# Side-chain recognition between a nanobody and a clostridial DUF3783 protein

Target, a DUF3783 domain-containing protein from Clostridium: MDLINEKVILAYGLTGADEEKFNDLLVKQNILPCRVIKKNMGNVTIREVLRDVKKTEGNSELPNEKLLIFSNFADKELYELIDDIRQIKSSDTILAAVTPTSINWTVSYLMHHLIAEREAYKKSK

Starting binder, a 115-residue nanobody: QLQLVESGGGLVQAGGSMRLSCAASRNIAHFPVGWHRQAPGKQRELVAKIFYSWIDYADSVKGRFTISRDNTKNTVYLQMNSLKVEDTAVYYCAARPISNDDDYWGQGTQVTVSS

Backbone model:
Amino acid sequence: MDLINEKVILAYGLTGADEEKFNDLLVKQNILPCRVIKKNMGNVTIREVLRDVKKTEGNSELPNEKLLIFSNFADKELYELIDDIRQIKSSDTILAAVTPTSINWTVSYLMHHLIAEREAYKKSK
Amino acid sequence: QLQLVESGGGLVQAGGSMRLSCAASRNIAHFPVGWHRQAPGKQRELVAKIFYSWIDYADSVKGRFTISRDNTKNTVYLQMNSLKVEDTAVYYCAARPISNDDDYWGQGTQVTVSS
Repeated sequence: MDLINEKVILAYGLTGADEEKFNDLLVKQNILPCRVIKKNMGNVTIREVLRDVKKTEGNSELPNEKLLIFSNFADKELYELIDDIRQIKSSDTILAAVTPTSINWTVSYLMHHLIAEREAYKKSK
Repeated sequence: QLQLVESGGGLVQAGGSMRLSCAASRNIAHFPVGWHRQAPGKQRELVAKIFYSWIDYADSVKGRFTISRDNTKNTVYLQMNSLKVEDTAVYYCAARPISNDDDYWGQGTQVTVSS
């Protein structure tokens, strides 16, 4: 199903208790189920994930990380949702919003960008 | 780490105006940013916040204070008009990268409003 214009959350790597807590929050907020990003979708762009494009080969494996990507949320709603998610998630889940720039990035590029950003903040002692 | 430096504080008469600046060491265009204040003996309170196009104010400053930003300078401002003695506090800038759990705070700048 094409979700390019829909309010949606793209999820990667959530399992166990984190997944359960997150799903409970989504039900409380009346948000539709997430679209799942699979480990072998590293070369799929964010736009292609939203349009349910199936790439057949050449994909790279994504790192062992937990990722939530928010698409088409109003700014206030996104601000409040991120705050709520921080209260329930484990500390290692990466959060990101789809932007006019990042929608054209592959999941792998976006994820490595976010990891590098996280590490840069830690190292600026 | 992201460094935030507040400036622009000082002494001002009631009814006057003052503009605070929060300069960031890195691009903060995609970060929620807030101004907080702490008066002596009181808890720190949120005064104003900005996230992309969304802006909100504490009721006590609404209509008198304006938050804005210049992303080309990595700077967020707080324009304070019609200042009251009750606005006397240390003002702190805080940014919260969407991609991690930690808030980043500046050192604070003193605003003193005299009657």

The site comprised two helical stretches of the target, Asp75 to Arg86 and Leu114 to Lys122, together with the strand from Ile94 to Ala97 and nearby loops. In the starting design, the binder's CDR2 lay against target Asp75, Lys76, Leu78 and Tyr79. CDR3 reached target Arg86 and the strand, while CDR1 and the N-terminus met target Tyr121.

None of these binders was made or tested, and all structures and binding outcomes were computed. Residues are numbered sequentially along each chain, without an antibody numbering scheme. Each variant was built on the best design so far and compared with it.

## 1. Phe51→His and Ser53→Asn

Under Phe51→His and Ser53→Asn, predicted affinity for the target went down, and neither substitution was kept. In CDR2, Phe51 had rested against target Leu78 and Tyr79, while Ser53 had hydrogen-bonded to target Asp75 through both backbone and side chain. The variant could not be placed reliably, so its contacts were unknown. A more polar ring at 51 or a larger side chain at 53 could have been responsible.

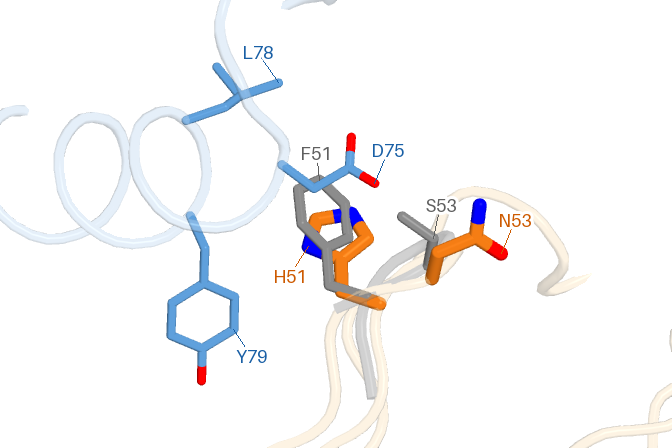
Phe51→His and Ser53→Asn laid onto the earlier design's pose, with old side chains in gray, new ones in orange, and target Asp75, Leu78 and Tyr79 in blue. Here and below, any dashes link polar atoms that lie close in one sampled model; the text goes by what most predictions agree on, which may be fewer bonds.

## 2. Arg96→Thr and Asp101→Glu

According to the model, Arg96→Thr with Asp101→Glu likely had little effect on binding, and the starting design stayed. In CDR3, Arg96 had formed a salt bridge with target Asp83 but also lay near the like-charged target Arg86. Thr96 still touched Arg86, with neither the attraction nor the repulsion. Glu101 made a backbone hydrogen bond to that arginine, which Asp101 had only grazed, and binder Asp103 gained a salt bridge to it. Gains and losses may have cancelled.

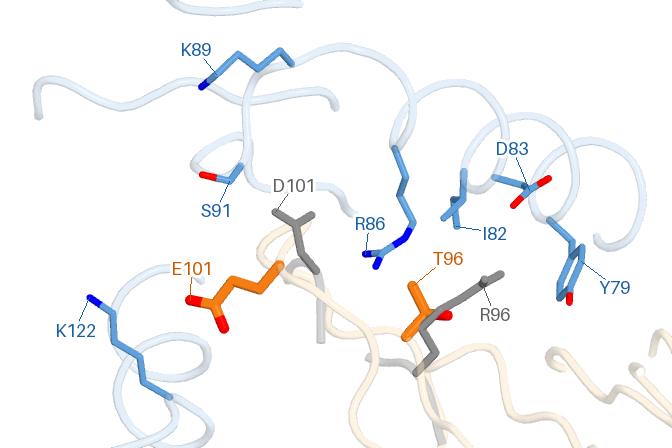
Arg96→Thr and Asp101→Glu, with target residues including Asp83, Arg86, Lys89 and Ser91.

## 3. Ser99→Val

The Ser99→Val variant was predicted to bind far more tightly than the best design so far, and it took that place. Ser99 in CDR3 had only brushed target Ile94 and Leu95, whereas valine settled against target Ile94 and Arg118. Its branched hydrocarbon probably suited the isoleucine and the aliphatic stem of the arginine better than a small hydroxyl did.

Main-chain hydrogen bonds also appeared between binder Leu2 and target Tyr121, and between binder Ile98 and target Leu95, although Ile98 lost some packing.

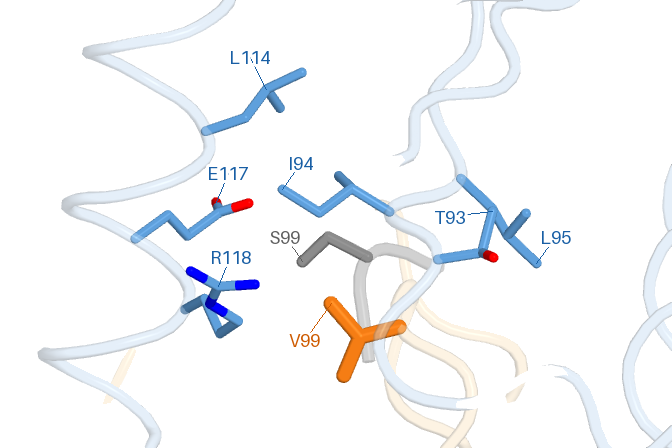
Ser99→Val, with target residues including Ile94, Leu95, Leu114 and Arg118.

## 4. Phe31→Ala and Asp103→Glu

Once Phe31→Ala and Asp103→Glu were in the sequence, computed affinity was higher, and both were carried forward. Phe31 in CDR1 had leaned on target Tyr121. Asp103 in CDR3 had made a salt bridge with target Arg86 and a backbone hydrogen bond to target Lys123. Neither replacement kept a lasting contact, so the local changes did not explain the gain.

The binder may have seated itself better overall. Among other shifts, its Pro97 now met target Tyr121, its Ile98 regained target Ile82, and its Gln1 formed a main-chain hydrogen bond with target Lys123, while its Val99 left target Ile94. Neither substitution could be credited alone.

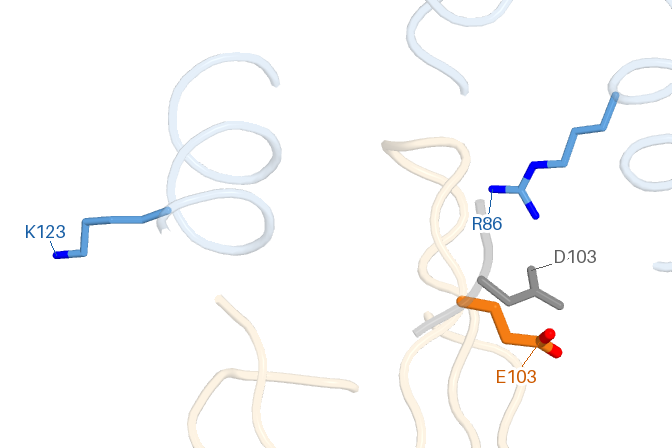
Asp103→Glu, with target Arg86 and Lys123.

## 5. Ser53→Thr

Under Ser53→Thr, modelled affinity held steady, and serine was retained. Threonine reproduced the backbone and side-chain hydrogen bonds to target Asp75. Both residues offer a short-reach hydroxyl to a carboxylate, and the added methyl group apparently made little difference.

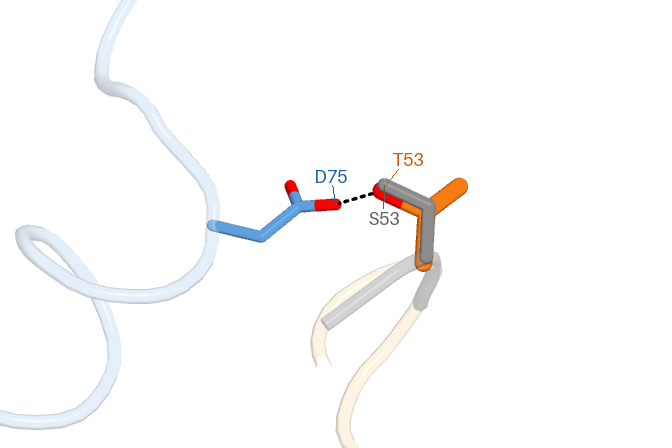
Ser53→Thr, with target Asp75.

## 6. Arg26→Ala and Trp54→Leu

The model indicated that Arg26→Ala with Trp54→Leu likely diminished binding, and the pair was dropped. In CDR1, Arg26 had touched target Ala120 and Tyr121, but alanine reached only the tyrosine. In CDR2, Trp54 had covered target Asp75, Lys76 and Tyr79, and leucine gave up Asp75. Binder Tyr104 also lost its hydrogen bond to the target Tyr121 backbone. Both smaller side chains presumably buried less surface, though their effects could not be separated.

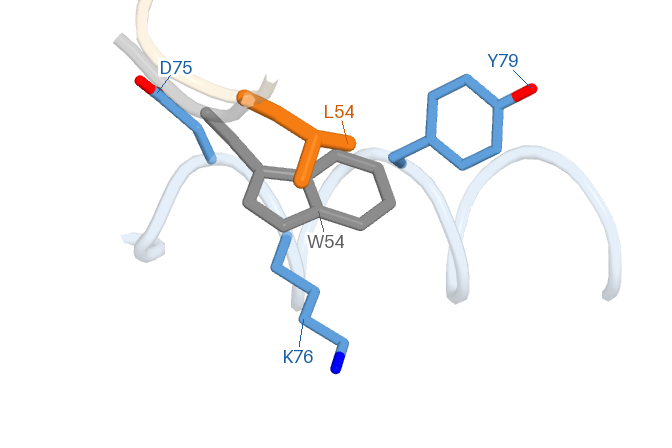
Trp54→Leu, with target Asp75, Lys76 and Tyr79.

## 7. Arg26→Tyr and Val99→Tyr

The variant carrying Arg26→Tyr and Val99→Tyr was predicted to bind far less tightly than the best design so far, and was set aside. Tyr26 kept the arginine's partners and added target Glu117. Val99 had by this stage nestled among target Leu114, Glu117, Arg118 and Tyr121. Tyr99 lost Arg118 but hydrogen-bonded to Glu117, and binder Tyr104 no longer rested on target Tyr121.

These contacts did not account for so large a fall. Crowding by the new rings along the same helix was one possible cause.

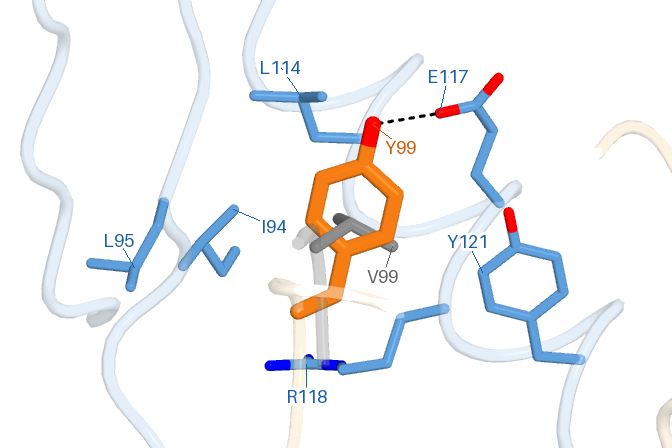
Val99→Tyr, with target residues including Leu114, Glu117, Arg118 and Tyr121.

## 8. Ser53→His and Arg96→Gly

With Ser53→His and Arg96→Gly in the sequence, expected affinity was much lower, and neither was kept. Ser53 had bonded to target Asp75 and Arg96 had lain against target Arg86, but no dependable arrangement emerged for the new complex. Histidine may have been too bulky to replace the hydroxyl, or glycine may have loosened CDR3.

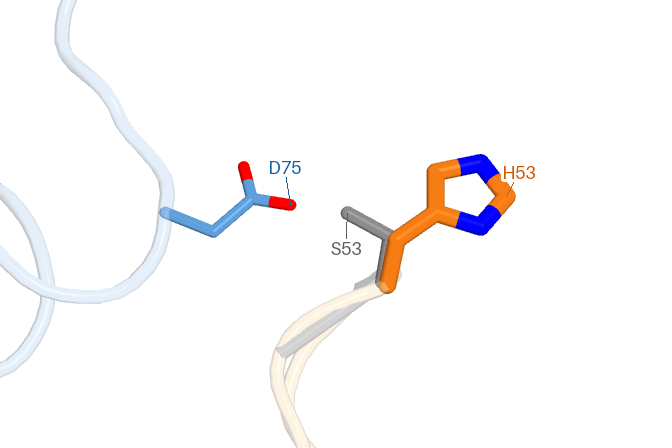
Ser53→His laid onto the earlier design's pose, with target Asp75.

## 9. Pro32→Ala

Under Pro32→Ala, predicted affinity went up, and this variant became the best design so far. Proline and alanine at this CDR1 position both sat against target Tyr79, so the contacts offered no explanation. Alanine restores a backbone NH and removes the constraint of the proline ring, which may have let the loop settle more comfortably.

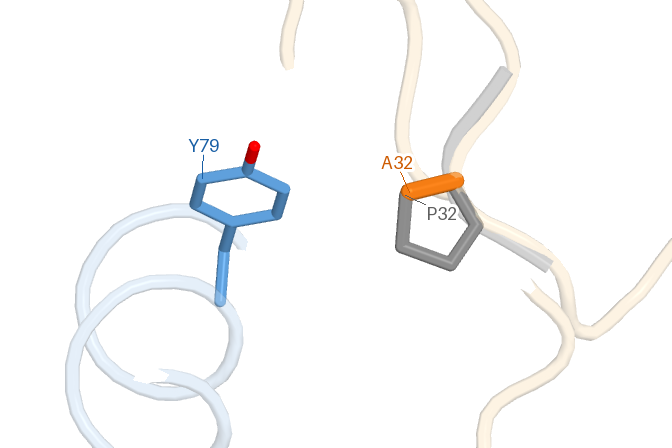
Pro32→Ala, with target Tyr79.

## 10. Lys49→Arg and Arg96→Tyr

By the model's account, Lys49→Arg with Arg96→Tyr likely left binding much as it was, and the pair was not adopted. Arg49 in CDR2 kept the lysine's packing against target Tyr79 and added a hydrogen bond to it. Tyr96 removed the like charge near target Arg86 but made no stable contact, and binder Tyr104 lost its hold on target Tyr121. The changes may have offset one another, or each may have mattered little.

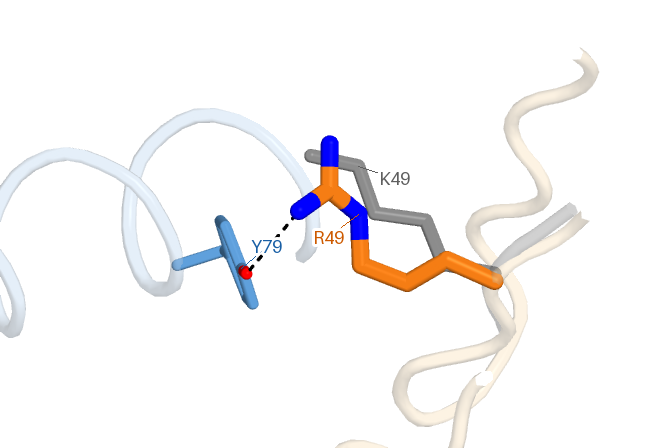
Lys49→Arg, with target Tyr79.

## 11. Trp54→Gln

The Trp54→Gln variant formed a far weaker predicted complex than the best design so far, so tryptophan stayed. Glutamine still touched target Asp75 and Lys76 but lost target Tyr79. A flexible polar amide was probably a poor substitute for the broad indole against that aromatic ring. Leucine had kept the Tyr79 contact in variant 6 and the predicted loss was smaller, although a second substitution clouded that comparison.

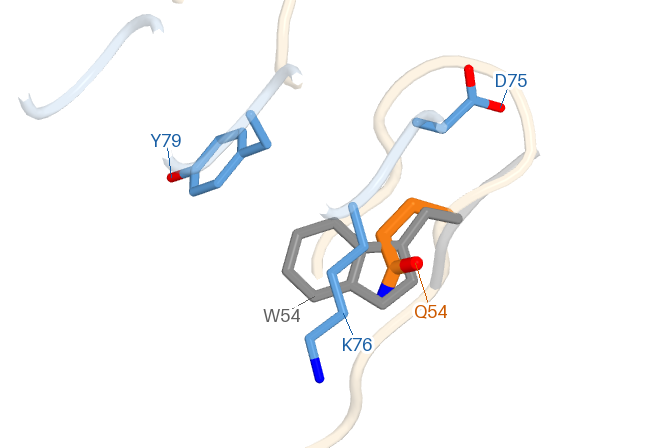
Trp54→Gln, with target Asp75, Lys76 and Tyr79.

## 12. Tyr104→Leu

Once Tyr104→Leu was in place, computed affinity was essentially unchanged, and tyrosine was retained. At the end of CDR3, Tyr104 had lain against target Tyr121 and hydrogen-bonded to its backbone, whereas leucine scarcely reached it. Those interactions seemed to contribute little on balance, perhaps because water could satisfy the same polar groups.

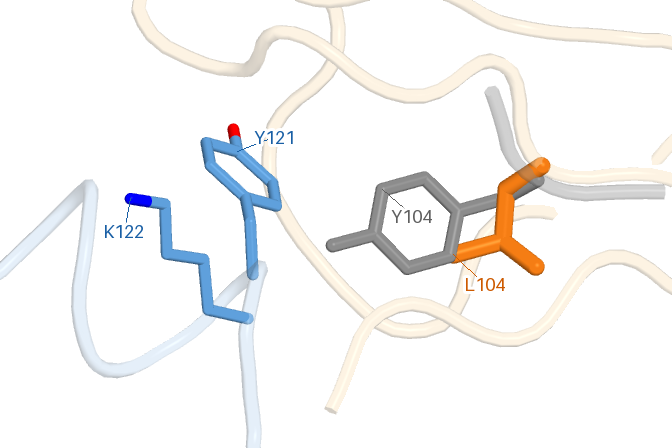
Tyr104→Leu, with target Tyr121 and Lys122.

## 13. Phe51→Tyr

Under Phe51→Tyr, modelled affinity fell, and the substitution was rejected. Phe51 had contacted target Asp75, Leu78 and Tyr79, and tyrosine lost Asp75. Binder Val99 also exchanged target Leu114 for Glu117. The added hydroxyl may have been awkward to bury in a snug, largely nonpolar spot.

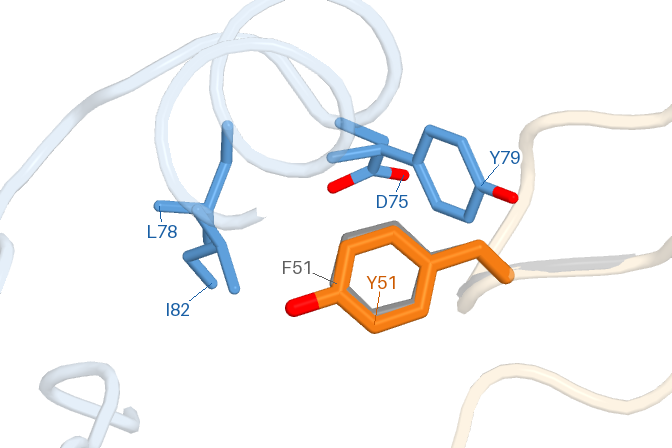
Phe51→Tyr, with target Asp75, Leu78, Tyr79 and Ile82.

## 14. Phe51→His

The model suggested that Phe51→His, this time alone, likely diminished binding greatly, and it was not kept. Histidine held on to target Tyr79 but lost Asp75 and Leu78. Binder Tyr52 picked up target Leu78, evidently without making good the loss. The smaller, more polar imidazole probably covered this patch less well than a phenyl ring.

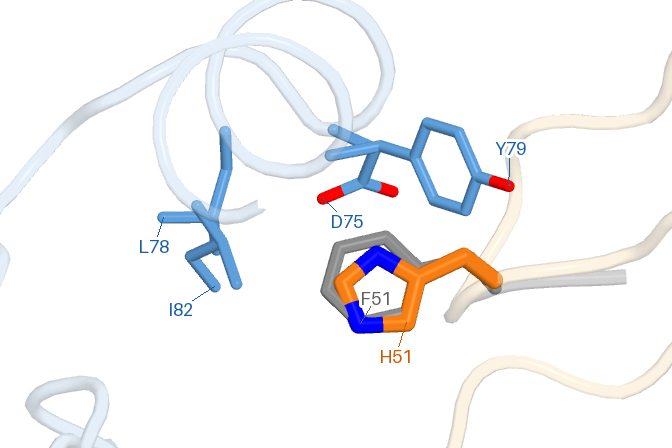
Phe51→His, with target Asp75, Leu78, Tyr79 and Ile82.

## 15. Asn100→Pro

The Asn100→Pro variant was expected to bind far less tightly than the best design so far, and was discarded. Asn100 in CDR3 had made a backbone hydrogen bond to target Arg86, while proline lay against target Tyr121 instead. Neighbouring Val99 shifted from target Leu114 and Tyr121 to Ile94 and Leu95, and binder Leu2 lost its main-chain bond to Tyr121. Proline's restricted backbone probably reshaped the loop.

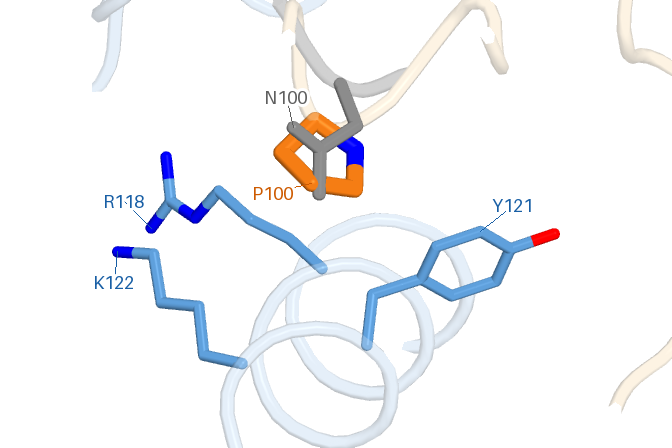
Asn100→Pro, with target Arg118, Tyr121 and Lys122.

## 16. Phe51→Val

With Phe51→Val in the sequence, predicted affinity was much lower, and phenylalanine stayed. Like histidine, valine touched target Tyr79 but no longer reached Asp75 or Leu78. Nonpolar character alone therefore seemed insufficient. Taken with the tyrosine and histidine variants, this suggested a need for both the reach and the low polarity of a phenyl ring.

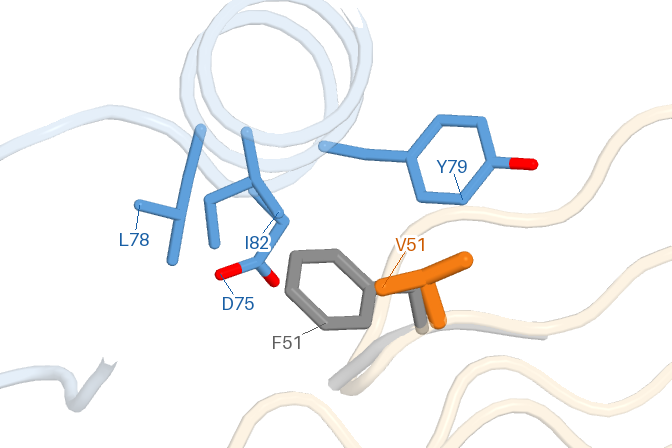
Phe51→Val, with target Asp75, Leu78, Tyr79 and Ile82.

## 17. Pro97→Met

Under Pro97→Met, computed affinity went down, and proline was retained. Methionine preserved the backbone hydrogen bond to target Arg86 and the packing against target Tyr121. The losses lay elsewhere in CDR3, where Arg96 came away from target Arg86, and Val99 and Tyr104 lost their packing against target Tyr121. The proline ring may have helped hold these residues in position.

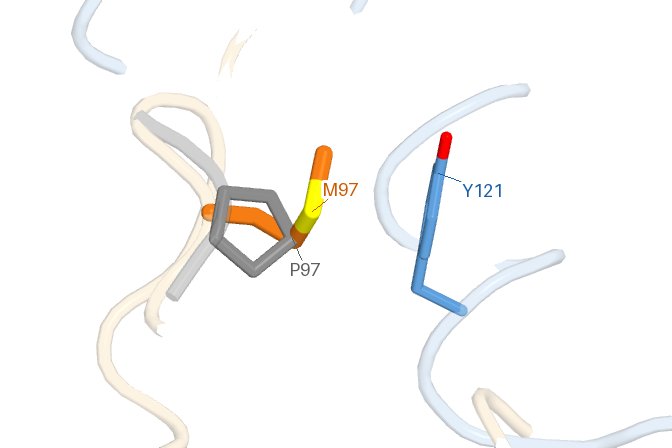
Pro97→Met, with target Tyr121.

## The best design and what the target favors

The best design overall was variant 9, which carried Phe31→Ala, Pro32→Ala, Ser99→Val and Asp103→Glu. It was predicted to bind far better than the starting design, and its interface was modelled with confidence.

Final sequence: QLQLVESGGGLVQAGGSMRLSCAASRNIAHAAVGWHRQAPGKQRELVAKIFYSWIDYADSVKGRFTISRDNTKNTVYLQMNSLKVEDTAVYYCAARPIVNDDEYWGQGTQVTVSS

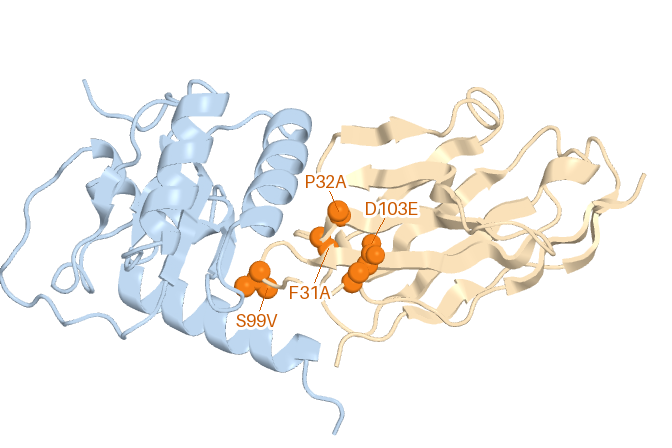
The whole final complex, with the target in pale blue, the binder in pale orange, and side chains that differ from the start as orange spheres.

Against the target helix bearing Asp75, Leu78 and Tyr79, the predictions favored large aromatic side chains in CDR2: phenylalanine at binder position 51 and tryptophan at 54. Serine or threonine at 53 supplied a hydroxyl for target Asp75, and alanine was preferred to proline at binder position 32.

In CDR3, the predictions favored a compact nonpolar valine at 99, facing target Leu114, Arg118 and Tyr121. They also favored keeping Pro97 and Asn100, whose backbones bonded to target Arg86. Binder Ile98 lay against target Ile82, Leu95 and Ala96 but was never varied, and binder Ala31 and Glu103 were favored only as a pair. Position 104 tolerated leucine, while threonine or tyrosine at 96 and arginine at 49 were tolerated in paired substitutions.

The predictions disfavored smaller or more polar residues at binder positions 51 and 54, proline at 100 and methionine at 97. Tyrosine at 26 or 99, alanine at 26, asparagine or histidine at 53, and glycine at 96 also warranted caution, though each appeared only alongside another substitution.